# Editing a minibinder against a Xanthomonadales XRE family regulator

The target is an XRE family transcriptional regulator from Xanthomonadales, possibly a single domain of it.

Target sequence: MESCLSELSTFGVRLKAARTGAKLNQEELAKRVGSSKGYISELETNPDIRPSAELVMKLAEELQTTVETLMRGEITEAPADAVFFRNYQSLDEPTKSKLQGILRLLKDD

Starting binder: SEKEYYKKEFIKALEAFLEYIENGGKNPIIGRDILALIKYYYEEYSKLAKLPEEVKEVMDILLNQ

This is the structural model for those sequences.
Amino acid sequence: MESCLSELSTFGVRLKAARTGAKLNQEELAKRVGSSKGYISELETNPDIRPSAELVMKLAEELQTTVETLMRGEITEAPADAVFFRNYQSLDEPTKSKLQGILRLLKDD
Amino acid sequence: SEKEYYKKEFIKALEAFLEYIENGGKNPIIGRDILALIKYYYEEYSKLAKLPEEVKEVMDILLNQ
């Protein structure tokens, strides 16, 4: 049951939980991330509103949480993902070149 | 559409990551969060579209290294 609620929770529900946990009202959070109280309210209450990736990163930073927590709600099942940390630090030129190549493929589709 | 949204955000997350490393970015916290966005949009877009094998190969390297 609890895992079903986690899967059914929306970004807005998780955002509200993180904001209240940080003891910030909507206006205070909005000022910190360069948004408006009204938009934060929409994000929290309207499941049809989808934030930009840039805003999600700012929210995670200001609320002292992670993008993964906000986007997926997986705090309770795993520790911070050290794999992301190590993988990020090991990127090399061949991998960067491959990344550029798949970007071209995706944009041409 | 939902498919177009996830495709656009997937591309944007990949571009943000590439730009960050090209500018010499090494902060593991920022990198982790960009990679988390890539993972999320990749997984959601993969539910809605068949991705070329080249994309899957790069994602295996990027997200599993």

Every structure and binding outcome here comes from computational prediction, and none has been measured.

## Round 1

Is the binder predicted to attach better after Y20P, in its first helix? No, it attaches less well than the parent, the best design so far.

Y20 rests against target Y88, which proline hardly reaches. Binder K7 also loses its salt bridge to target D109, and binder L14 and V55 lose packing. Proline lacks a backbone NH, so it may disturb the helix.

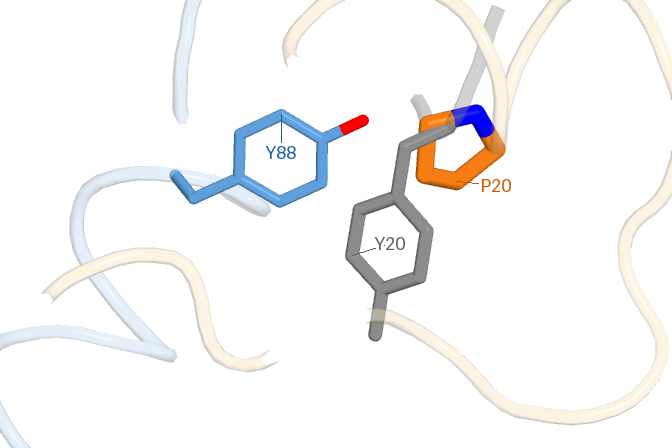
Y20P beside target Y88, with the old side chain in gray, the new one in orange and target residues in blue. These views use one predicted model apiece and draw its polar contacts as dashes; some don't hold up in repeat predictions, and the text doesn't count them.

## Round 2

Does E43Y, in the second helix, make predicted binding tighter or looser than the parent's? Looser.

E43 forms a salt bridge with target R72, whereas neutral tyrosine finds no lasting contact. Losing the charge pair is a likely cause, though binder K7 and E22 also lose their links to target D109 and Q100.

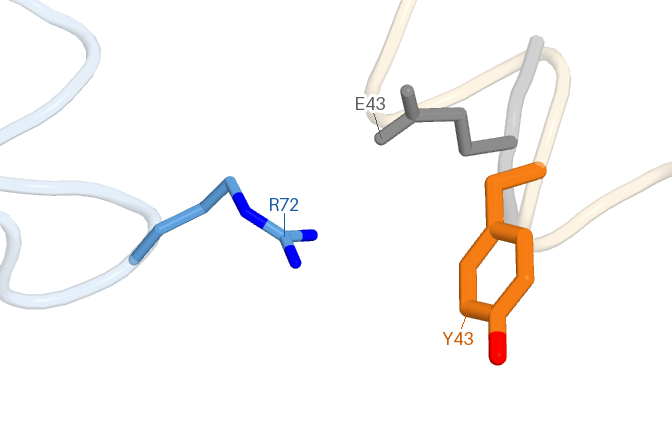
E43Y with target R72.

## Round 3

If we introduce Y40M in the second helix, should we expect improvement? No, expect a decline.

Y40 lies against target M71 and R72. Methionine keeps both, reaches E68 and adds a backbone hydrogen bond to R72. However, binder A36 leaves target V67, and binder D33 sits close to the similarly charged target E68. The rigid ring may hold this helix in a better position.

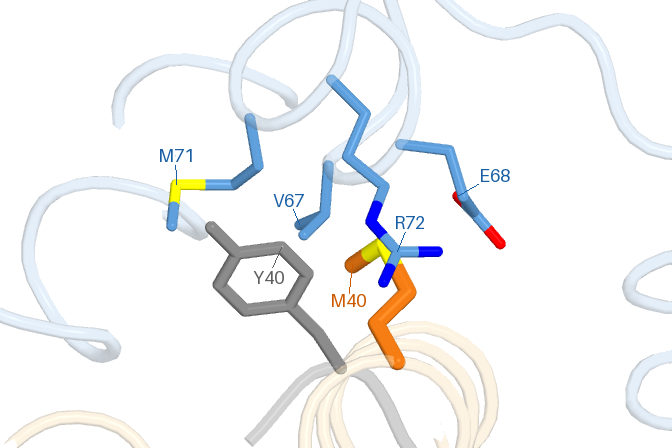
Y40M with target V67, E68, M71 and R72.

## Round 4

Does the modelled binder attach better after Y20F? No, about as before.

Without the hydroxyl, the ring no longer stays against target Y88. That contact seems dispensable, which suggests that proline's cost in round 1 comes from its effect on the helix.

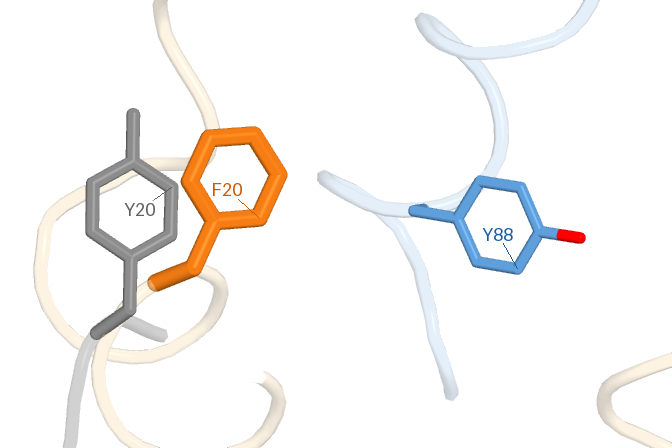
Y20F with target Y88.

## Round 5

Is Q65E, at the binder's C-terminus, predicted to bind more tightly or more loosely? Neither; it binds about as well.

Q65 only grazes target V83, R86 and N87, and glutamate makes no persistent contact. The chain end seems too peripheral for this charge to matter.

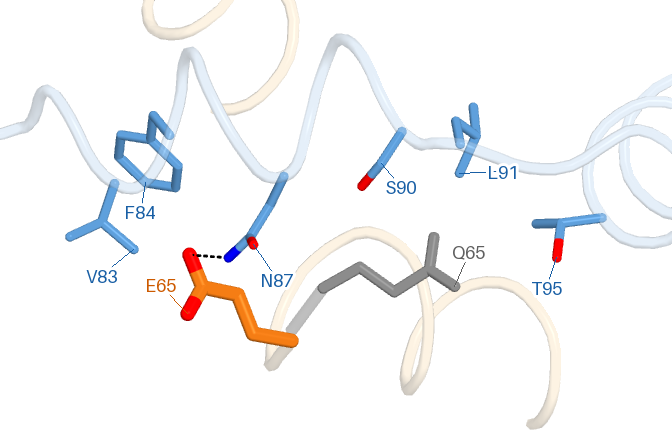
Q65E with nearby target residues, including V83 and N87.

## Round 6

Should we expect E9L, in the first helix, to improve the binder? No, expect a decline, although this variant's placement is uncertain.

E9 brushes target S52 and A53. With leucine, no reliable bound arrangement emerges, so contacts cannot explain the result. This edge may suit a polar side chain.

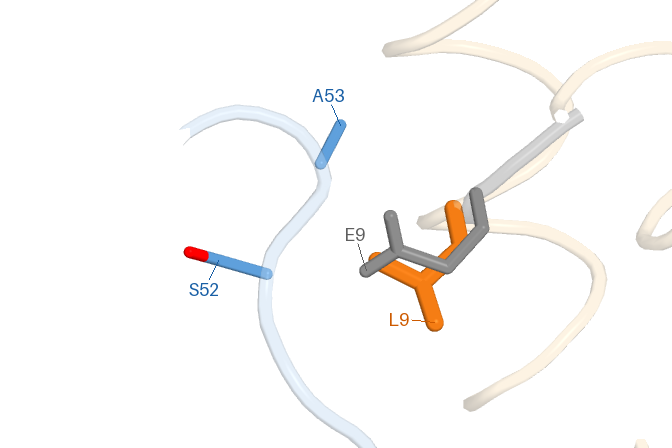
E9L with target S52 and A53.

## Round 7

After L37M, in the second helix, is attachment predicted to improve? No, the binder attaches less well.

L37 nestles among target A53, M57 and V67. Methionine keeps no steady contact, and binder Y6 and E22 lose their hydrogen bonds to target R50 and Q100. This hydrophobic patch seems to need leucine's branched shape.

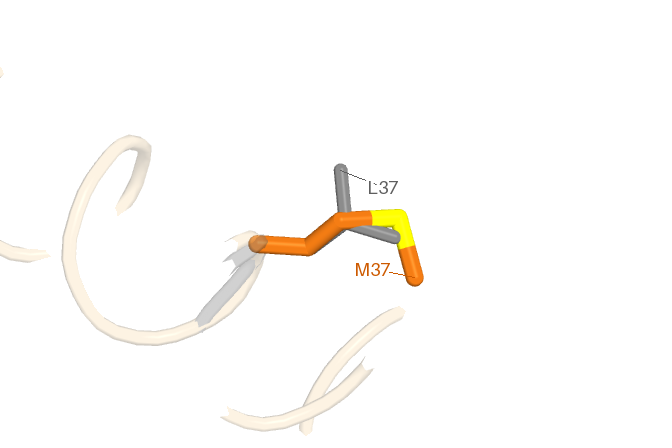
L37M, with the old binder overlaid on the new pose and no target residue near enough to draw.

## Round 8

Is computed binding tighter or looser with Y5F, in the first helix? Neither; it stays about level.

Both rings lie against target R50, so the hydroxyl appears unnecessary. New contacts elsewhere, including a hydrogen bond from binder Y41 to the backbone of target P51, bring no clear benefit.

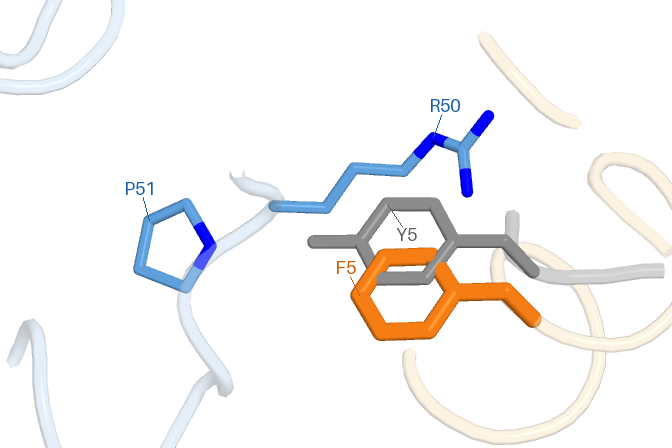
Y5F with target R50 and P51.

## Round 9

Would we expect a better binder from E15H, in the first helix? No, expect no meaningful change.

E15 touches target L103 and K107 and forms a salt bridge with the lysine. Histidine keeps the packing and offers K107 a hydrogen bond instead, apparently an adequate substitute.

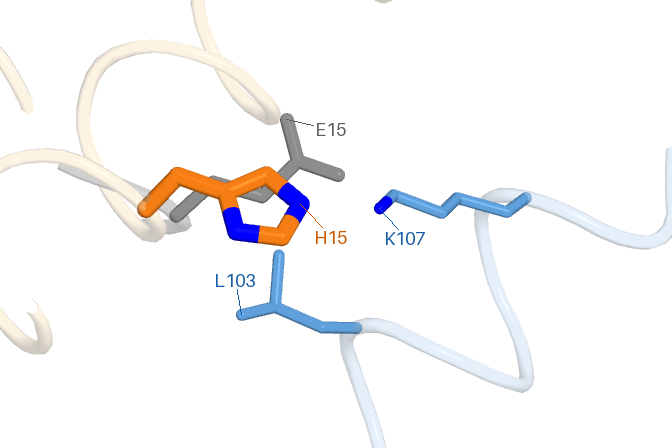
E15H with target L103 and K107.

## Round 10

Does the binder attach better in the model after D33N, in the second helix? Yes, it attaches better, and this variant becomes the parent.

Both residues sit against target V67. Asparagine has a similar shape but no charge, which may suit a spot near both that hydrophobic residue and acidic target E68. Binder R32 gains a salt bridge to E68 and binder E9 settles on target S52, while binder Y6 and F17 let go of target R50 and L91.

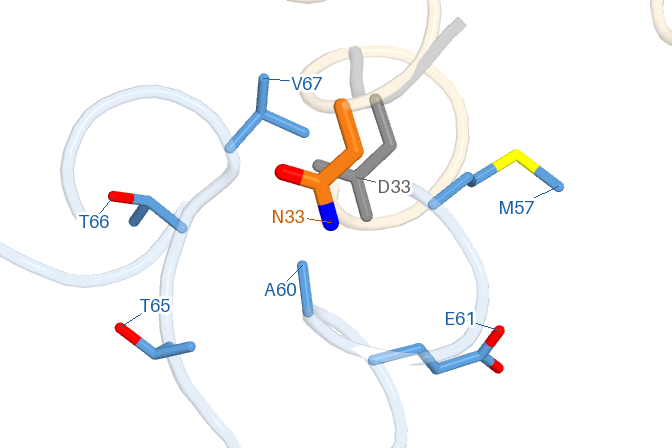
D33N with target residues including M57, T65 and V67.

## Round 11

Does L62F, in the third helix, tighten or loosen predicted binding? Neither; it binds about as well as the parent.

In this parent, L62 has no stable contact. Phenylalanine reaches target Y88, L91 and L99 and makes a backbone hydrogen bond to Y88. The contacts do not explain why this added packing brings no gain.

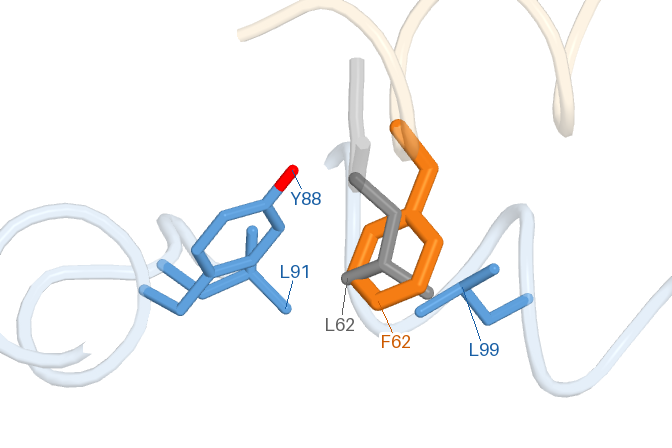
L62F with target Y88, L91 and L99.

## Round 12

If we introduce A36Y in the second helix, is improvement expected? No, expect a decline.

A36 sits against target V67. Tyrosine also extends to E68, M71 and E74, hydrogen-bonding to the last, but neighbouring binder L37 loses target V56. The bulky ring may keep the helix from seating closely.

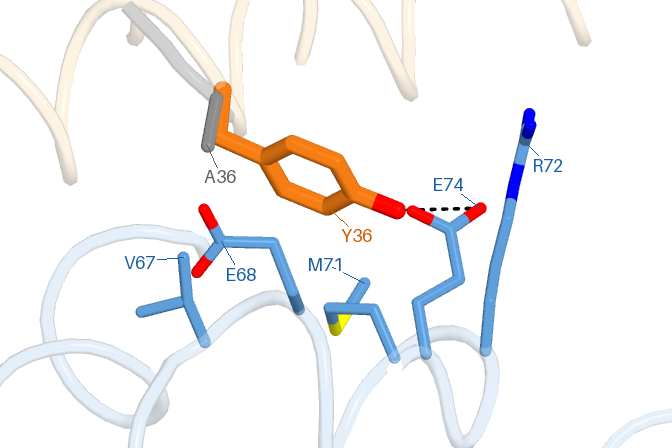
A36Y with target V67, E68, M71, R72 and E74.

## Round 13

Is the binder predicted to attach better after E44T, in the second helix? No, it attaches less well.

In this parent, E44 forms a salt bridge with target R72. Short, neutral threonine makes no lasting contact, and gains elsewhere do not compensate. As in round 2, R72 appears to favor an acidic partner.

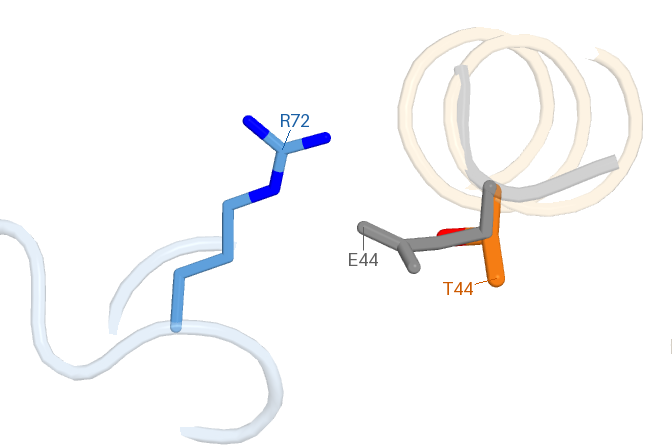
E44T with target R72.

## Round 14

Is modelled binding tighter or looser with L35M, in the second helix? Neither; it is much like the parent's.

L35 leans on target F84 and Y88. Methionine keeps only Y88, while binder L18 gains packing on target Q100 and L103. This aromatic surface seems to tolerate a different hydrophobic shape.

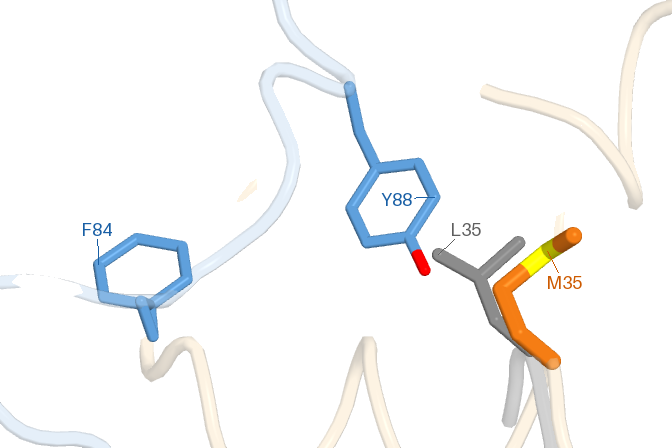
L35M with target F84 and Y88.

## Round 15

Should we expect L37W to improve the binder? No, expect a large decline.

L37 now fits against target A53, V56, M57 and V67. Tryptophan retains only A53, and binder E44 loses its salt bridge to target R72. The ring is probably too large, and with round 7 this points to a patch that is selective about shape.

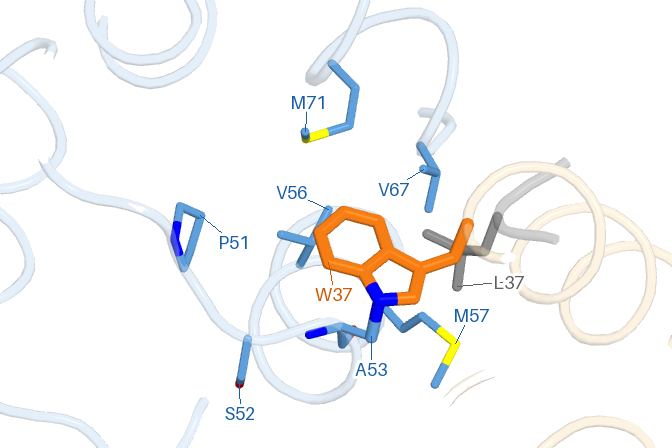
L37W with target residues including A53, V56, M57 and V67.

## Round 16

Does predicted attachment improve after I34L, in the second helix? Yes, it improves, and the edit joins D33N in the parent.

Both side chains touch target M57. Elsewhere, binder E2 gains a salt bridge to target R50, and binder L18 meets target Q100. The local contact does not explain the gain, though leucine generally suits a helix better than isoleucine does.

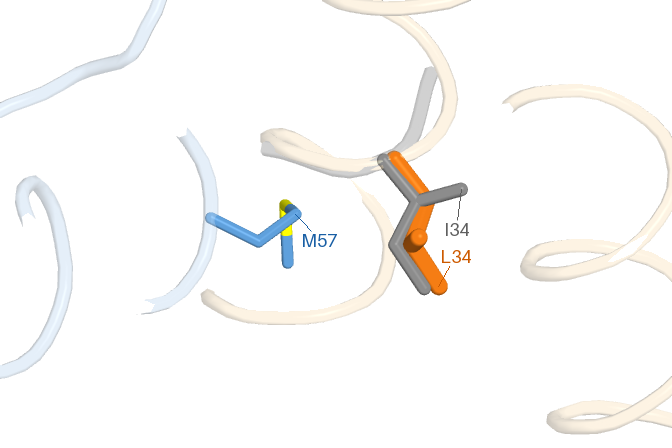
I34L with target M57.

## Round 17

Is R32Y, in the second helix, predicted to bind more tightly or more loosely? More tightly, so it is carried into the parent.

R32 forms a salt bridge with target E68 and touches T76 and A80. Tyrosine hydrogen-bonds to E68 instead and lies against it, A78, P79 and F84. Binder I29 also reaches target A78. The ring probably suits these nonpolar neighbours while preserving a polar link to E68.

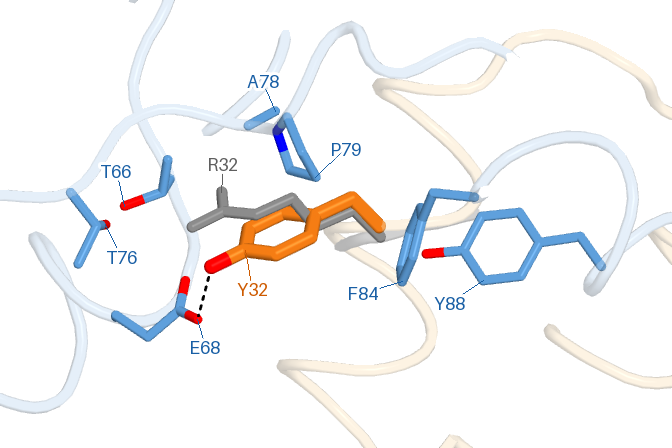
R32Y with target residues including E68, A78, P79 and F84.

## Round 18

If we introduce L35I, should we expect improvement? No, expect little change.

In this parent, L35 touches target Y88. Isoleucine touches F84 instead, and binder L18 loses target K96. Together with round 14, this suggests that either aromatic partner can serve.

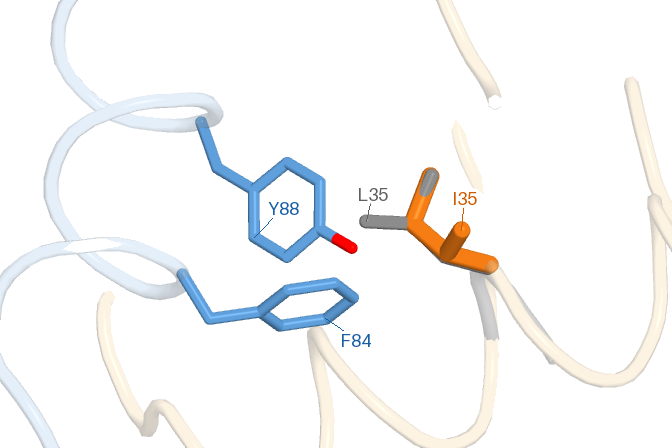
L35I with target F84 and Y88.

## Round 19

Does the modelled binder attach better after I29V, in the second helix? No, about as before.

Both residues rest on target A78, so isoleucine's extra carbon seems to add little.

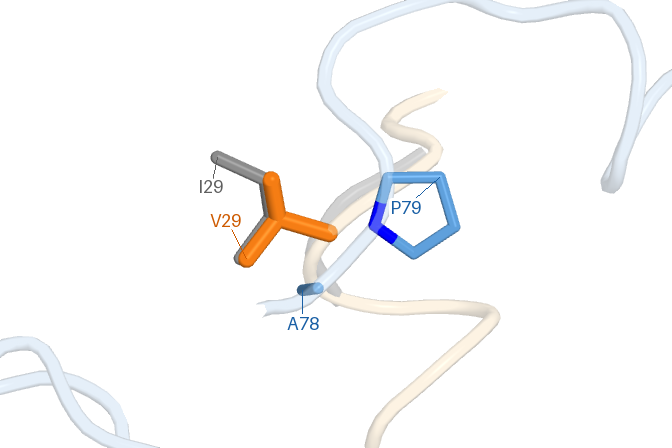
I29V with target A78 and P79.

## The best design

The best design carries R32Y/D33N/I34L. It is predicted to bind far better than the starting binder, with a confidently modelled interface.

Final binder: SEKEYYKKEFIKALEAFLEYIENGGKNPIIGYNLLALIKYYYEEYSKLAKLPEEVKEVMDILLNQ

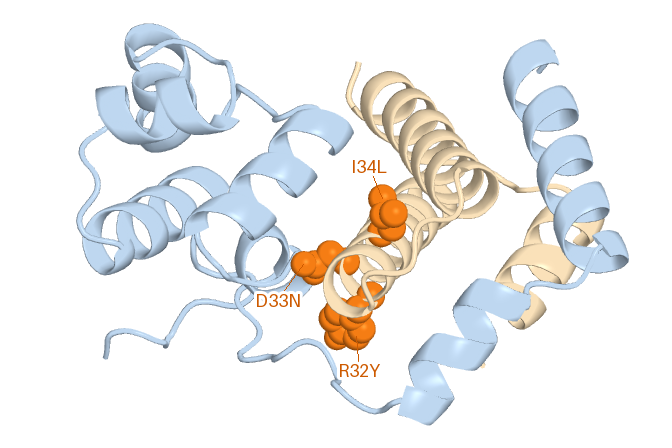
The final complex, with the target in pale blue, the binder in pale orange and side chains that differ from the start as orange spheres.

## What the predictions favor for this target

The binder's second helix holds all the retained edits. The predictions favor leucine at binder position 37, against target A53, V56, M57 and V67, with small alanine at 36 and leucine at 34. They favor tyrosine at 32, between target E68 and the nonpolar A78, P79 and F84. Neutral asparagine is preferred at 33, where in the final model it hydrogen-bonds to the backbone of target T65 and V67. Around target R72, they favor tyrosine at binder position 40 and glutamates at 43 and 44.

Binder F10, I11, L14, F17, V55 and V58 cover the target's hydrophobic L99, I102, L103 and L106, although no edit tests them. Binder positions 5, 15, 29, 35, 62 and 65 tolerate the substitutions tried, and 20 accepts phenylalanine.

The predictions disfavor proline at binder position 20, a bulky ring at 36 or 37, methionine at 37 or 40, removal of either acid facing target R72 and, less certainly, leucine at 9. Extra contacts alone do not ensure better predicted binding.